Substitutions in a minibinder against Ribonuclease H

The binder covers a surface of Ribonuclease H that runs from an asparagine-rich polar patch, across a tyrosine and a tryptophan, to a loop carrying both charges. All structures and all gains, losses and unchanged outcomes described here are computed, not measured.

Target sequence: MTSSTIYIYSDGACKGNPGVGGWGALLVADGHRKEICGGERDTTNNRMEMTAVIRALESIKRPSTVEVHTDSQYVQKGISEWLPGWKRRNWRTSDGKPVKNQDLWQQLETLSQQHAIEWKWVRGHKAQQ

Starting binder, 74 residues: NKKEEKFVKILEELKKFAGPFKSAGIDIIEIAKKMANGGIEDVEDMAQPAMDKMSKKQRKEFKKLLKKWKKENQ

Co-folded model of the target and the binder:
Amino acid sequence: MTSSTIYIYSDGACKGNPGVGGWGALLVADGHRKEICGGERDTTNNRMEMTAVIRALESIKRPSTVEVHTDSQYVQKGISEWLPGWKRRNWRTSDGKPVKNQDLWQQLETLSQQHAIEWKWVRGHKAQQ
Amino acid sequence: NKKEEKFVKILEELKKFAGPFKSAGIDIIEIAKKMANGGIEDVEDMAQPAMDKMSKKQRKEFKKLLKKWKKENQ
């Protein structure tokens, strides 16, 4: 209530897909800014997009109101559409294999339950075009 | 023009899977764009919910299609 909203702007990418990847996030609250970033050797665009959000949420030490801005359709669809089905099927696909990126999805879900999160889909398209 | 030809060919091959993708909230045009641009790993991730809505035969066919285009992007 008395805390301001934390704005997260996240991004992830790979050289080659799969390949060497990196991620970054900017957290903004009450005029303060914090930037975090990292890298991973044998990864994908989607894993880097998810990792950026996960690490940003992890850096928030107490339950907060958060606005997450991401251009990842994969993250958006997973959070908004696919997670309930994955949970019902005990994280198994029709072929009996684990859901791809289950490790990160489970982390993301746990973290998303610790905060009041509003997800903002941001197109990767230039706004002035 | 080679990338545009690749996209069209991929899209034609994807049409038989349009139903499962639509049920998973995924547009096959977007999948074809990713496949044409060498984003096969991203496609494998995005396609999993659709594959869960495919028959066993369709899943086998779709996996073969992904393997074909993965080799062609090497």
């Amino acid at each position: 209530m008395t805390s301001s909203t934390i704005y997260i702007y996240s991004d992830g990418a790979c050289k080659g897909n799969p390949g060497v990847g990196g991620w970054g996030a900017l957290l903004v609250a009450d005029g303060h800014r914090k930037e975090i970033c990292g890298g991973e050797r044998d990864t994908t665009n989607n894993r880097m997009e998810m990792t950026a959000v996960i690490r940003a949420l992890e850096s928030i030490k107490r339950p907060s109101t958060v606005e997450v801005h991401t251009d990842s359709q994969y993250v958006q669809k997973g959070i908004s559409e696919w997670l309930p089905g994955w949970k019902r099927r005990n994280w198994r696909t029709s072929d009996g294999k684990p859901v791809k990126n289950q490790d990160l999805w489970q982390q993301l879900e746990t973290l998303s339950q610790q905060h009041a999160i509003e997800w903002k889909w941001v197109r990767g398209h230039k706004a002035q075009q | 023009n080679k990338k545009e030809e690749k996209f069209v060919k991929i899209l034609e091959e994807l049409k038989k899977f349009a139903g499962p993708f639509k049920s998973a909230g995924i547009d096959i045009i977007e999948i074809a764009k990713k496949m044409a641009n060498g984003g096969i790993e991203d496609v494998e991730d995005m396609a999993q919910p659709a594959m869960d809505k495919m028959s066993k035969k369709q899943r086998k066919e779709f996996k073969k299609l992904l393997k074909k285009w993965k080799k062609e992007n090497q």

The binder's third helix supplies most contacts. Its Glu41, Asp42 and Asp45 face target Asn17, Thr44, Asn45, Asn46 and Asn101, while its Met46 lies against target Gln73, Tyr74 and Trp82. Farther along, binder Asp52, Arg59 and Lys63 meet target Arg89 and the loop from Thr93 to Asp95. Each trial alters the parent sequence, meaning the best binder so far, and is compared with it. Only improvements are carried forward.

Trial 1. Is the binder predicted to bind worse after I26L/D42P/D45N? Result: Yes, far worse, and no reliable bound structure emerges. In the parent sequence, Ile26 rests on target Trp82, Asp42 hydrogen-bonds to target Asn17 and Asn45, and Asp45 to target Asn46 and Asn101. Proline cannot make those side-chain bonds and asparagine removes a charge, but the blame cannot be divided.

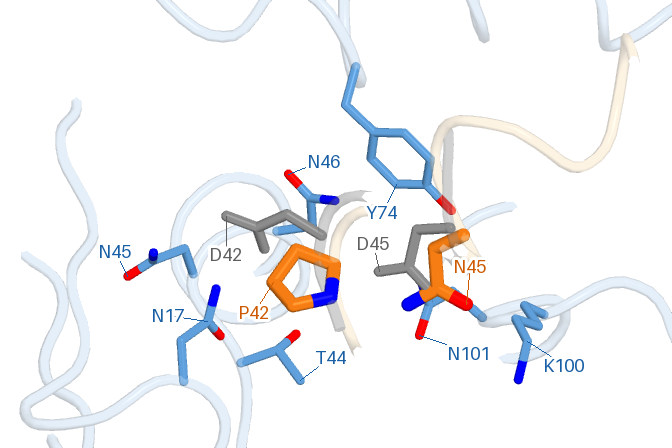
D45N and D42P are laid onto the parent's pose near target Asn17, Asn45, Asn46 and Asn101, with old side chains gray, new ones orange and target residues blue. The close-ups each come from a single predicted structure, whose polar contacts are dashed; the text follows the consensus of the predictions, so the two can differ.

Trial 2. Could M46F give the binder a tighter modelled hold? Result: Yes, a tighter hold is predicted, and M46F enters the parent sequence. Like methionine, binder Phe46 lies against target Gln73, Tyr74 and Trp82, but a rigid ring probably fits this aromatic patch better. Binder Glu41 and Asp45 also gain salt bridges to target Lys100.

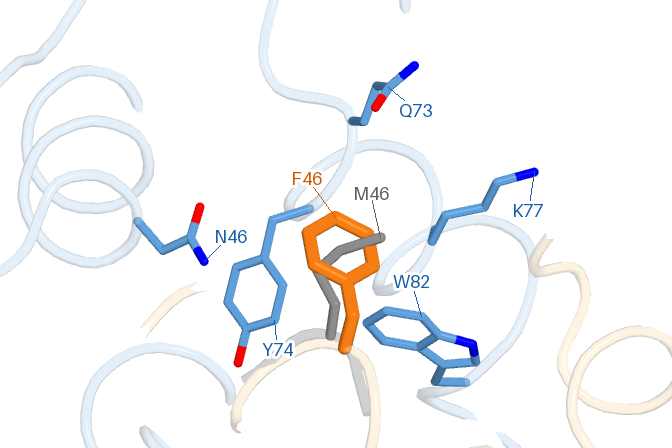
M46F is shown with target Gln73, Tyr74 and Trp82.

Trial 3. Does A24L/N37Q/D52I help or harm predicted binding? Result: It harms predicted binding greatly. Binder Asp52 has a salt bridge to target Arg89 and hydrogen bonds to target Ser94, whereas isoleucine only grazes that serine. Both salt bridges to target Asp95 also vanish. The backbone bond from binder position 24 moves from target Trp82 to Lys77, and position 37 stays off the interface. The lost polar contacts are a plausible cause.

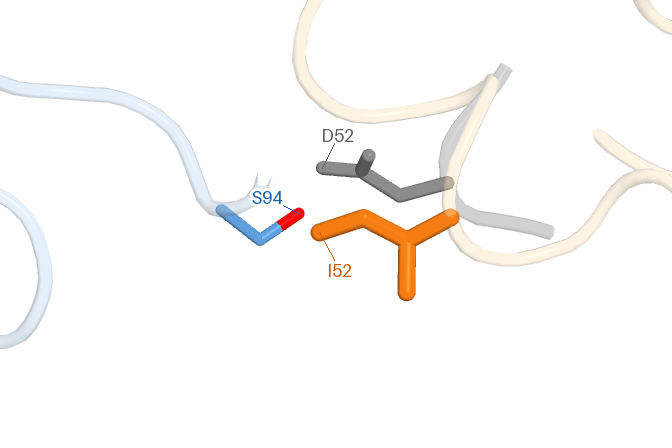
D52I is shown beside target Ser94, with the old binder laid onto the new pose.

Trial 4. What does A24V/N37I/P49M do to the interaction? Result: It loosens the modelled interaction greatly. Binder Val24 keeps the backbone bond to target Trp82, Ile37 makes no lasting contact, and Met49 reaches target Trp86 as well as Trp82. Both salt bridges to target Lys100 disappear, however. Replacing the proline may change how the third helix sits, though this trial does not isolate it.

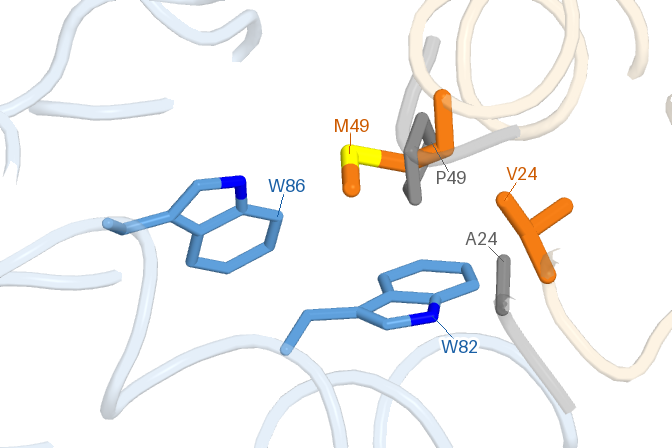
P49M and A24V are shown with target Trp82 and Trp86.

Trial 5. Is G39I enhancing, neutral or detrimental for computed affinity? Result: Detrimental, by prediction. Binder Gly39, in the loop before the third helix, has no stable target contact, and isoleucine only brushes target Asn17. The contacts do not explain the decline.

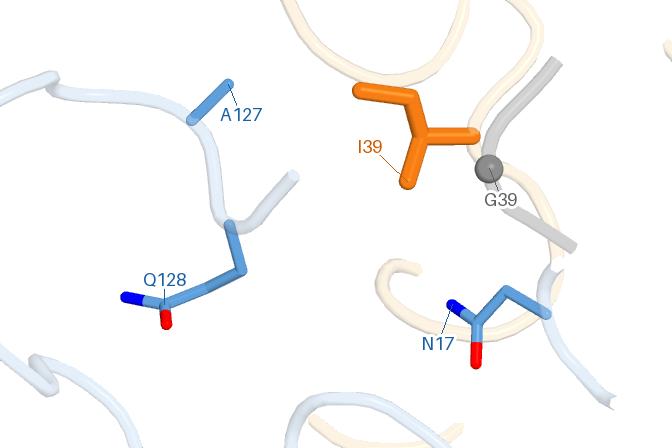
G39I is shown with target Asn17, Ala127 and Gln128.

Trial 6. Is E41G expected to hurt binding? Result: Yes, predicted binding suffers. Binder Glu41 lies against target Asn17, Pro18 and Thr44 and pairs with Lys100, while glycine offers a backbone-to-backbone hydrogen bond with Asn17. Binder Asp42 gains hydrogen bonds, but binder Asp45 and Asp52 lose their salt bridges. In this setting the losses appear to outweigh the gains.

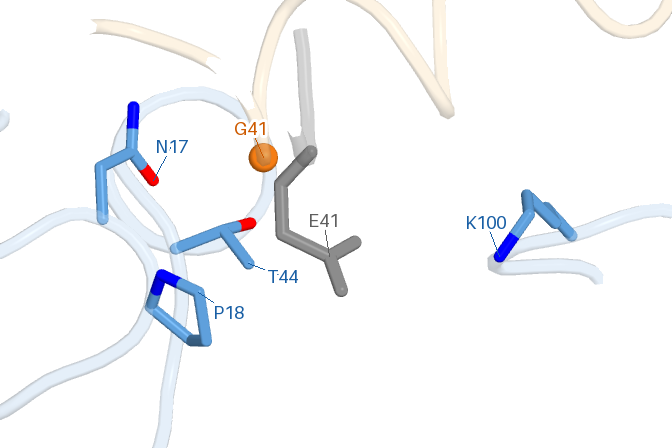
E41G is shown with target Asn17, Pro18, Thr44 and Lys100.

Trial 7. Does F46I/P49R/D52A make a worse predicted binder than the parent sequence? Result: Yes, much worse, with no dependable placement on the target. The substitutions remove the ring facing target Tyr74, put a charge where proline meets target Trp82, and delete the carboxylate that engages target Arg89 and Ser94. Any of these could contribute.

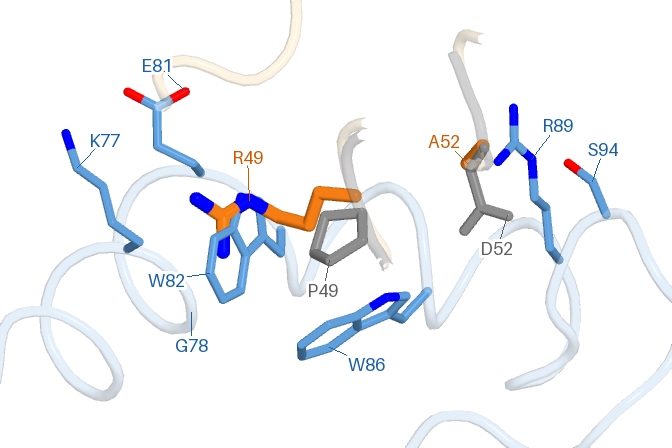
D52A and P49R are laid onto the parent's pose near target Trp82, Trp86, Arg89 and Ser94.

Trial 8. Could E30R/E41R/D45M tighten the modelled hold? Result: No, a far looser hold is predicted, and the bound arrangement is uncertain. In the parent sequence, Glu30 hardly reaches target Gln73, but Glu41 and Asp45 both pair with target Lys100. Arginine at 41 may repel that lysine, and methionine cannot reproduce the aspartate's hydrogen bonds to target Asn46 and Asn101.

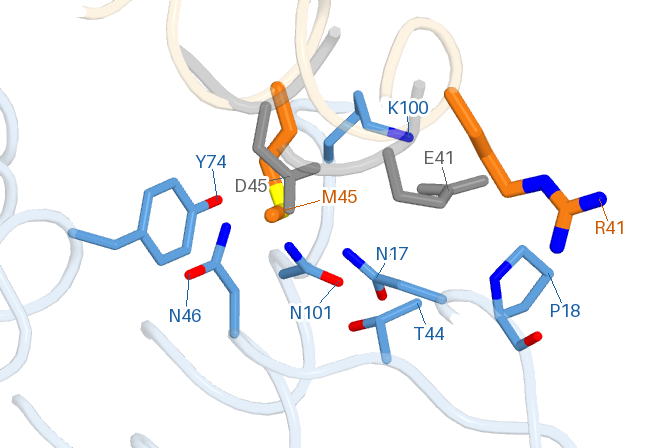
D45M and E41R are laid onto the parent's pose near target Asn46, Lys100 and Asn101.

Trial 9. Plainly, does V8L help or harm? Result: Neither, really, as predicted binding stays about the same. Position 8, in the binder's first helix, makes no lasting target contact with either side chain. Binder Asp45 loses its hydrogen bond to target Asn101 at no evident cost. The parent sequence keeps Val8.

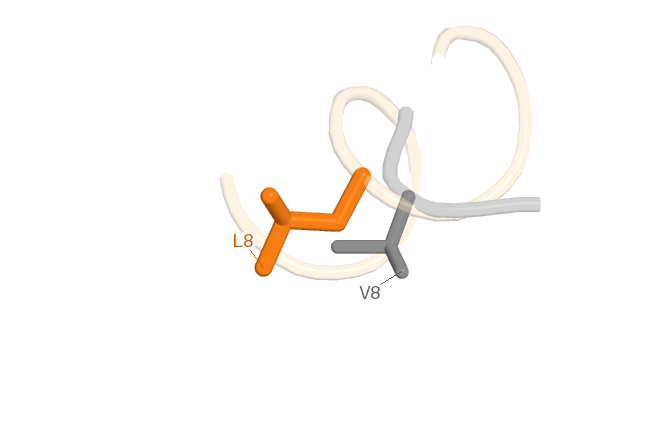
V8L is shown with no target residue near enough to draw.

Trial 10. What does I26V/G39I/I40M do to the interaction? Result: It tightens the predicted interaction, and all three substitutions join the parent sequence. The smaller binder Val26 now only skims target Trp82, binder Ile39 brushes target Asn17, and position 40 has no stable target contact before or after. These contacts do not explain the gain. G39I alone is unfavorable in trial 5, so its companions seem to offset or alter its effect.

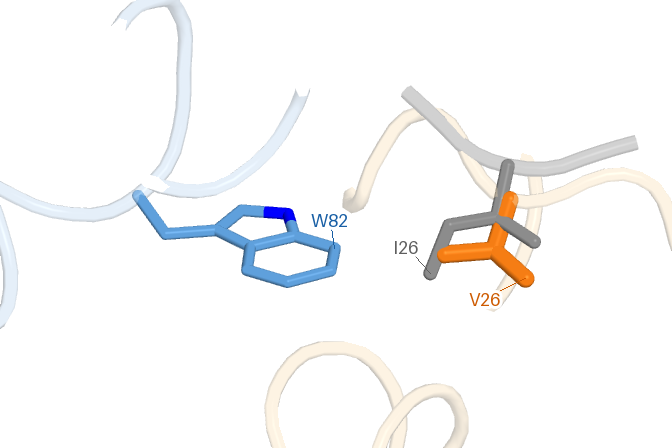
I26V is shown beside target Trp82.

Trial 11. How should the effect of I39L/E41R/D45N on computed affinity be classed? Result: Strongly detrimental, with no trustworthy complex predicted. Binder Ile39 has little contact to lose, but the other substitutions remove both acidic partners of target Lys100 and add a positive charge nearby. Asparagine is close to aspartate in size, so charge is a reasonable suspect.

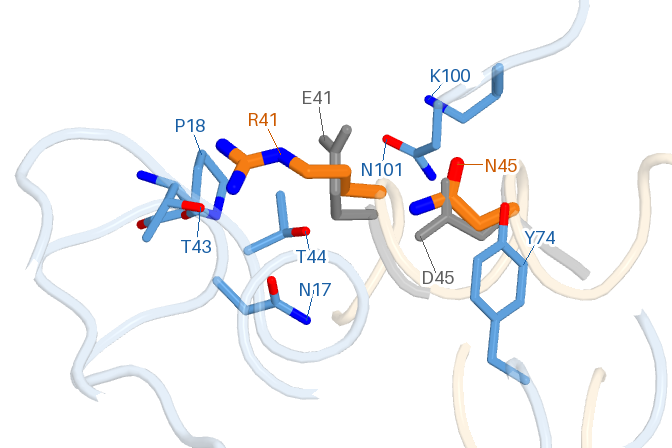
D45N and E41R are laid onto the parent's pose near target Thr44, Tyr74, Lys100 and Asn101.

Trial 12. Would E44N/Q48F/P49V hurt modelled binding? Result: Yes, binding is predicted to suffer. Binder position 44 still only grazes target Lys100, and binder Val49 still meets target Trp82. Binder Phe48 adds contact with target Val99 but lacks glutamine's hydrogen bond to the target Lys100 backbone. The salt bridge to target Arg89 also goes, and binder Lys63 sits near the like-charged target Lys97. The added nonpolar contact apparently fails to compensate.

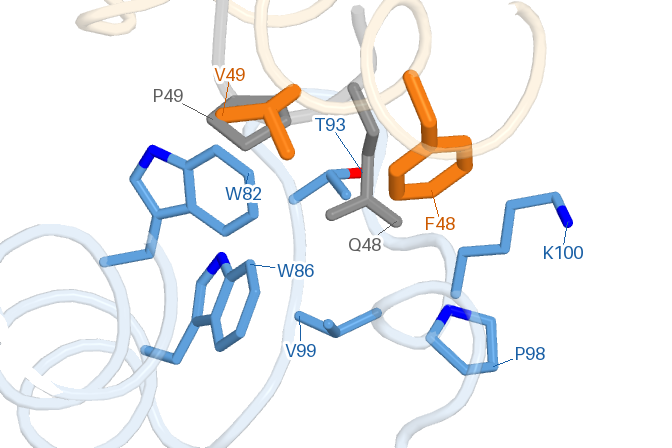
Q48F and P49V are shown with target Trp82, Thr93, Val99 and Lys100.

Trial 13. Is predicted binding worse after Q48E/P49I/R59K? Result: Yes, it is predicted to be worse. Binder Glu48 keeps the bond to the target Lys100 backbone, binder Ile49 touches target Trp86 as well as Trp82, and binder Lys59 retains the salt bridge to target Asp95. Binder Asp45 loses its packing against target Lys100, but with so much preserved the contacts give no clear explanation.

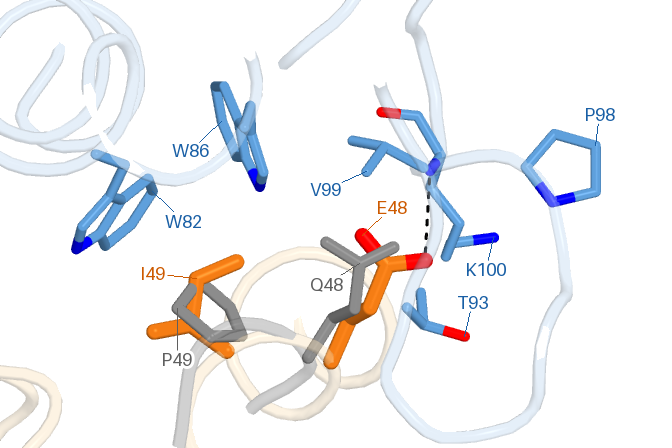
Q48E and P49I are shown with target Trp82, Trp86, Thr93 and Lys100.

Trial 14. Could Q48E alone give a tighter modelled hold? Result: No, the predicted hold stays similar, and Gln48 remains. Glutamate preserves the contacts with target Thr93 and Lys100 and adds Val99, while binder Asp45 loses its bond to target Asn101. The decline in trial 13 therefore probably involves P49I, R59K or the combination.

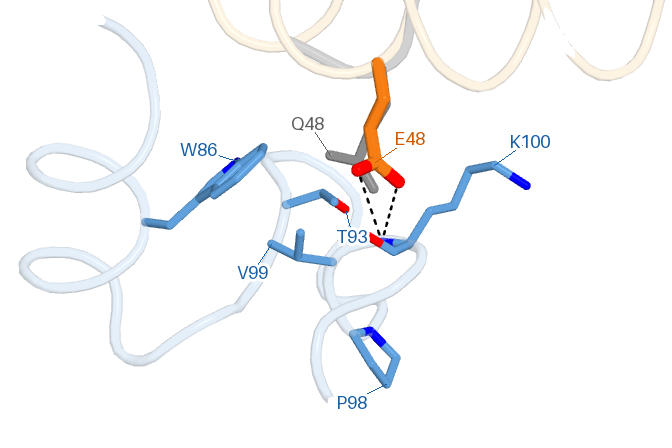
Q48E is shown with target Thr93, Val99 and Lys100.

Trial 15. Does K15S/D45E/F46M help or harm? Result: It harms predicted binding severely. Binder position 15 stays off the interface. Binder Glu45 keeps the hydrogen bonds to target Asn46 and Asn101 and adds Thr44, but neither it nor binder Glu41 now forms a salt bridge with target Lys100. Binder Met46 touches only target Tyr74, giving up Gln73 and Trp82. Trial 2 suggests that losing the ring accounts for part of the fall.

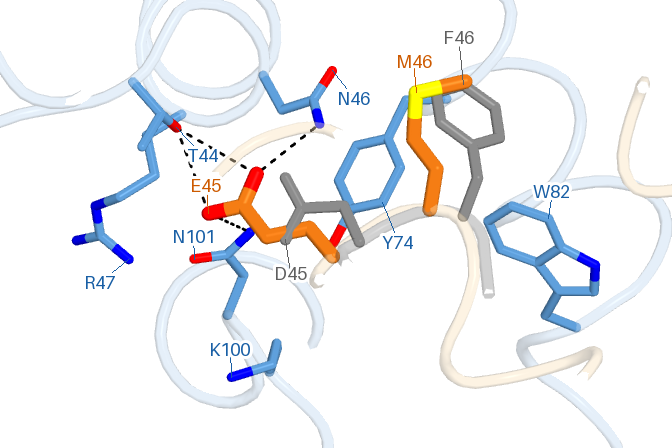
D45E and F46M are shown with target Thr44, Asn46, Tyr74 and Trp82.

Trial 16. What does D42Q/D45S/M51N do to the interaction? Result: It loosens the predicted interaction sharply, leaving no convincing bound structure. Binder Met51 only skims target Ser94, whereas the two aspartates bond to target Asn17, Asn46 and Asn101. Both charges go, and serine is probably too short to maintain the network at position 45.

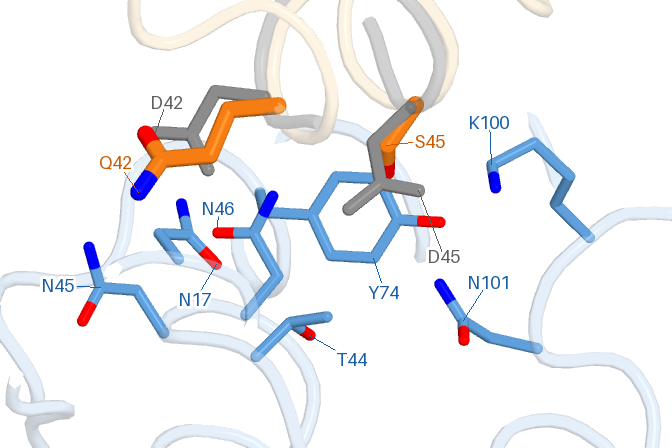
D45S and D42Q are laid onto the parent's pose near target Asn17, Asn46, Lys100 and Asn101.

Trial 17. In the present parent sequence, is E41G enhancing, neutral or detrimental? Result: Detrimental to computed affinity. Glycine again trades contact with target Thr44 and a salt bridge to target Lys100 for a backbone bond to target Asn17. Binder Ile39 settles against that asparagine, but binder Asp52 loses its pairing with target Arg89, as in trial 6.

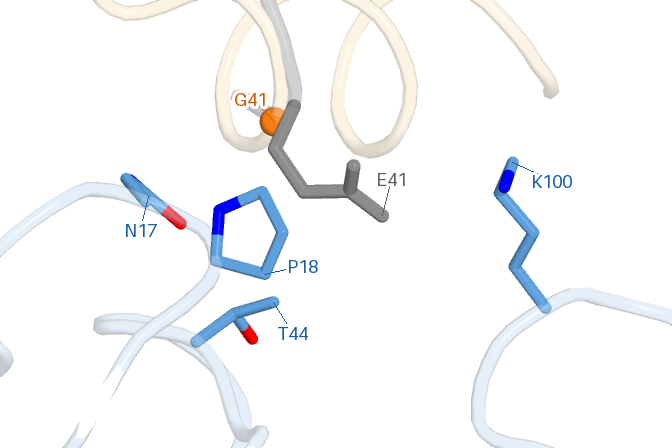
E41G is shown with target Asn17, Pro18, Thr44 and Lys100.

Trial 18. Is V26I/E41G/D45E expected to hurt binding? Result: No, it actually helps predicted binding, and all three are kept. Binder Ile26 regains its packing against target Trp82. The backbones of binder Met40, Gly41 and Asp42 all hydrogen-bond to target Asn17, with binder Ile39 resting against it. Binder Glu45 bonds to target Thr44 as well as Asn46 and Asn101. Glycine may allow a closer approach while the longer acid takes over the Thr44 contact. That would fit E41G and D45E each appearing in losing trials without the other, but V26I may share the credit.

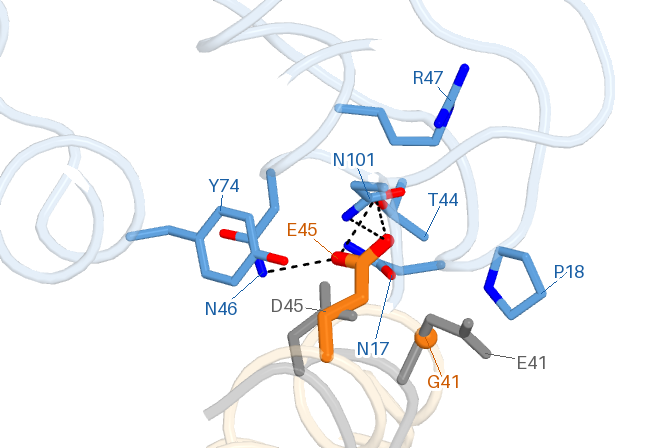
D45E and E41G are shown with target Asn17, Thr44, Asn46, Tyr74 and Asn101.

The best design comes from trial 18, carries G39I/I40M/E41G/D45E/M46F, and is predicted to bind far better than the starting binder, with a confidently modelled interface.

Final sequence: NKKEEKFVKILEELKKFAGPFKSAGIDIIEIAKKMANGIMGDVEEFAQPAMDKMSKKQRKEFKKLLKKWKKENQ

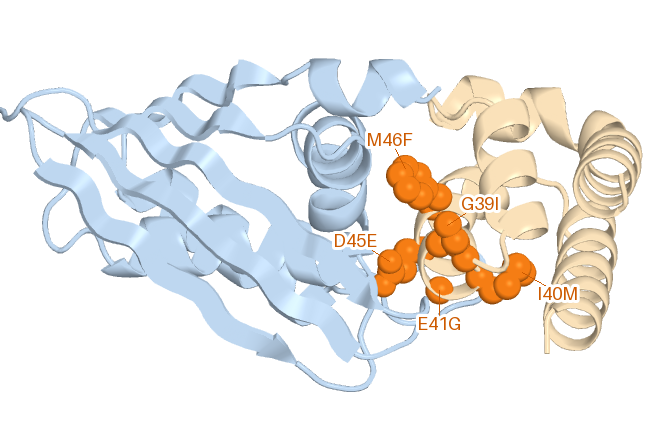
The whole final complex shows the target in pale blue and the binder in pale orange, with side chains that differ from the start as orange spheres.

What does this target want from a binder? The predictions favor an aromatic ring at binder position 46 against target Tyr74 and Trp82, the only gain traced to a single substitution. They also favor acids at binder positions 42 and 45 for the polar patch. Binder position 41 does well either as glutamate alongside Asp45, pairing with target Lys100, or as glycine alongside Glu45 and Ile26, with the backbone engaging target Asn17. The best design also keeps Ile26 and Pro49 against target Trp82, Gln48 and Asp52 hydrogen-bonded to the target loop, and Arg59 and Lys63 paired with target Asp95.

The predictions disfavor G39I or E41G alone. They also argue against an uncharged residue at binder position 45, arginine at 41, a nonpolar residue at 52 and replacement of Pro49, although each of those warnings rests on trials with several substitutions.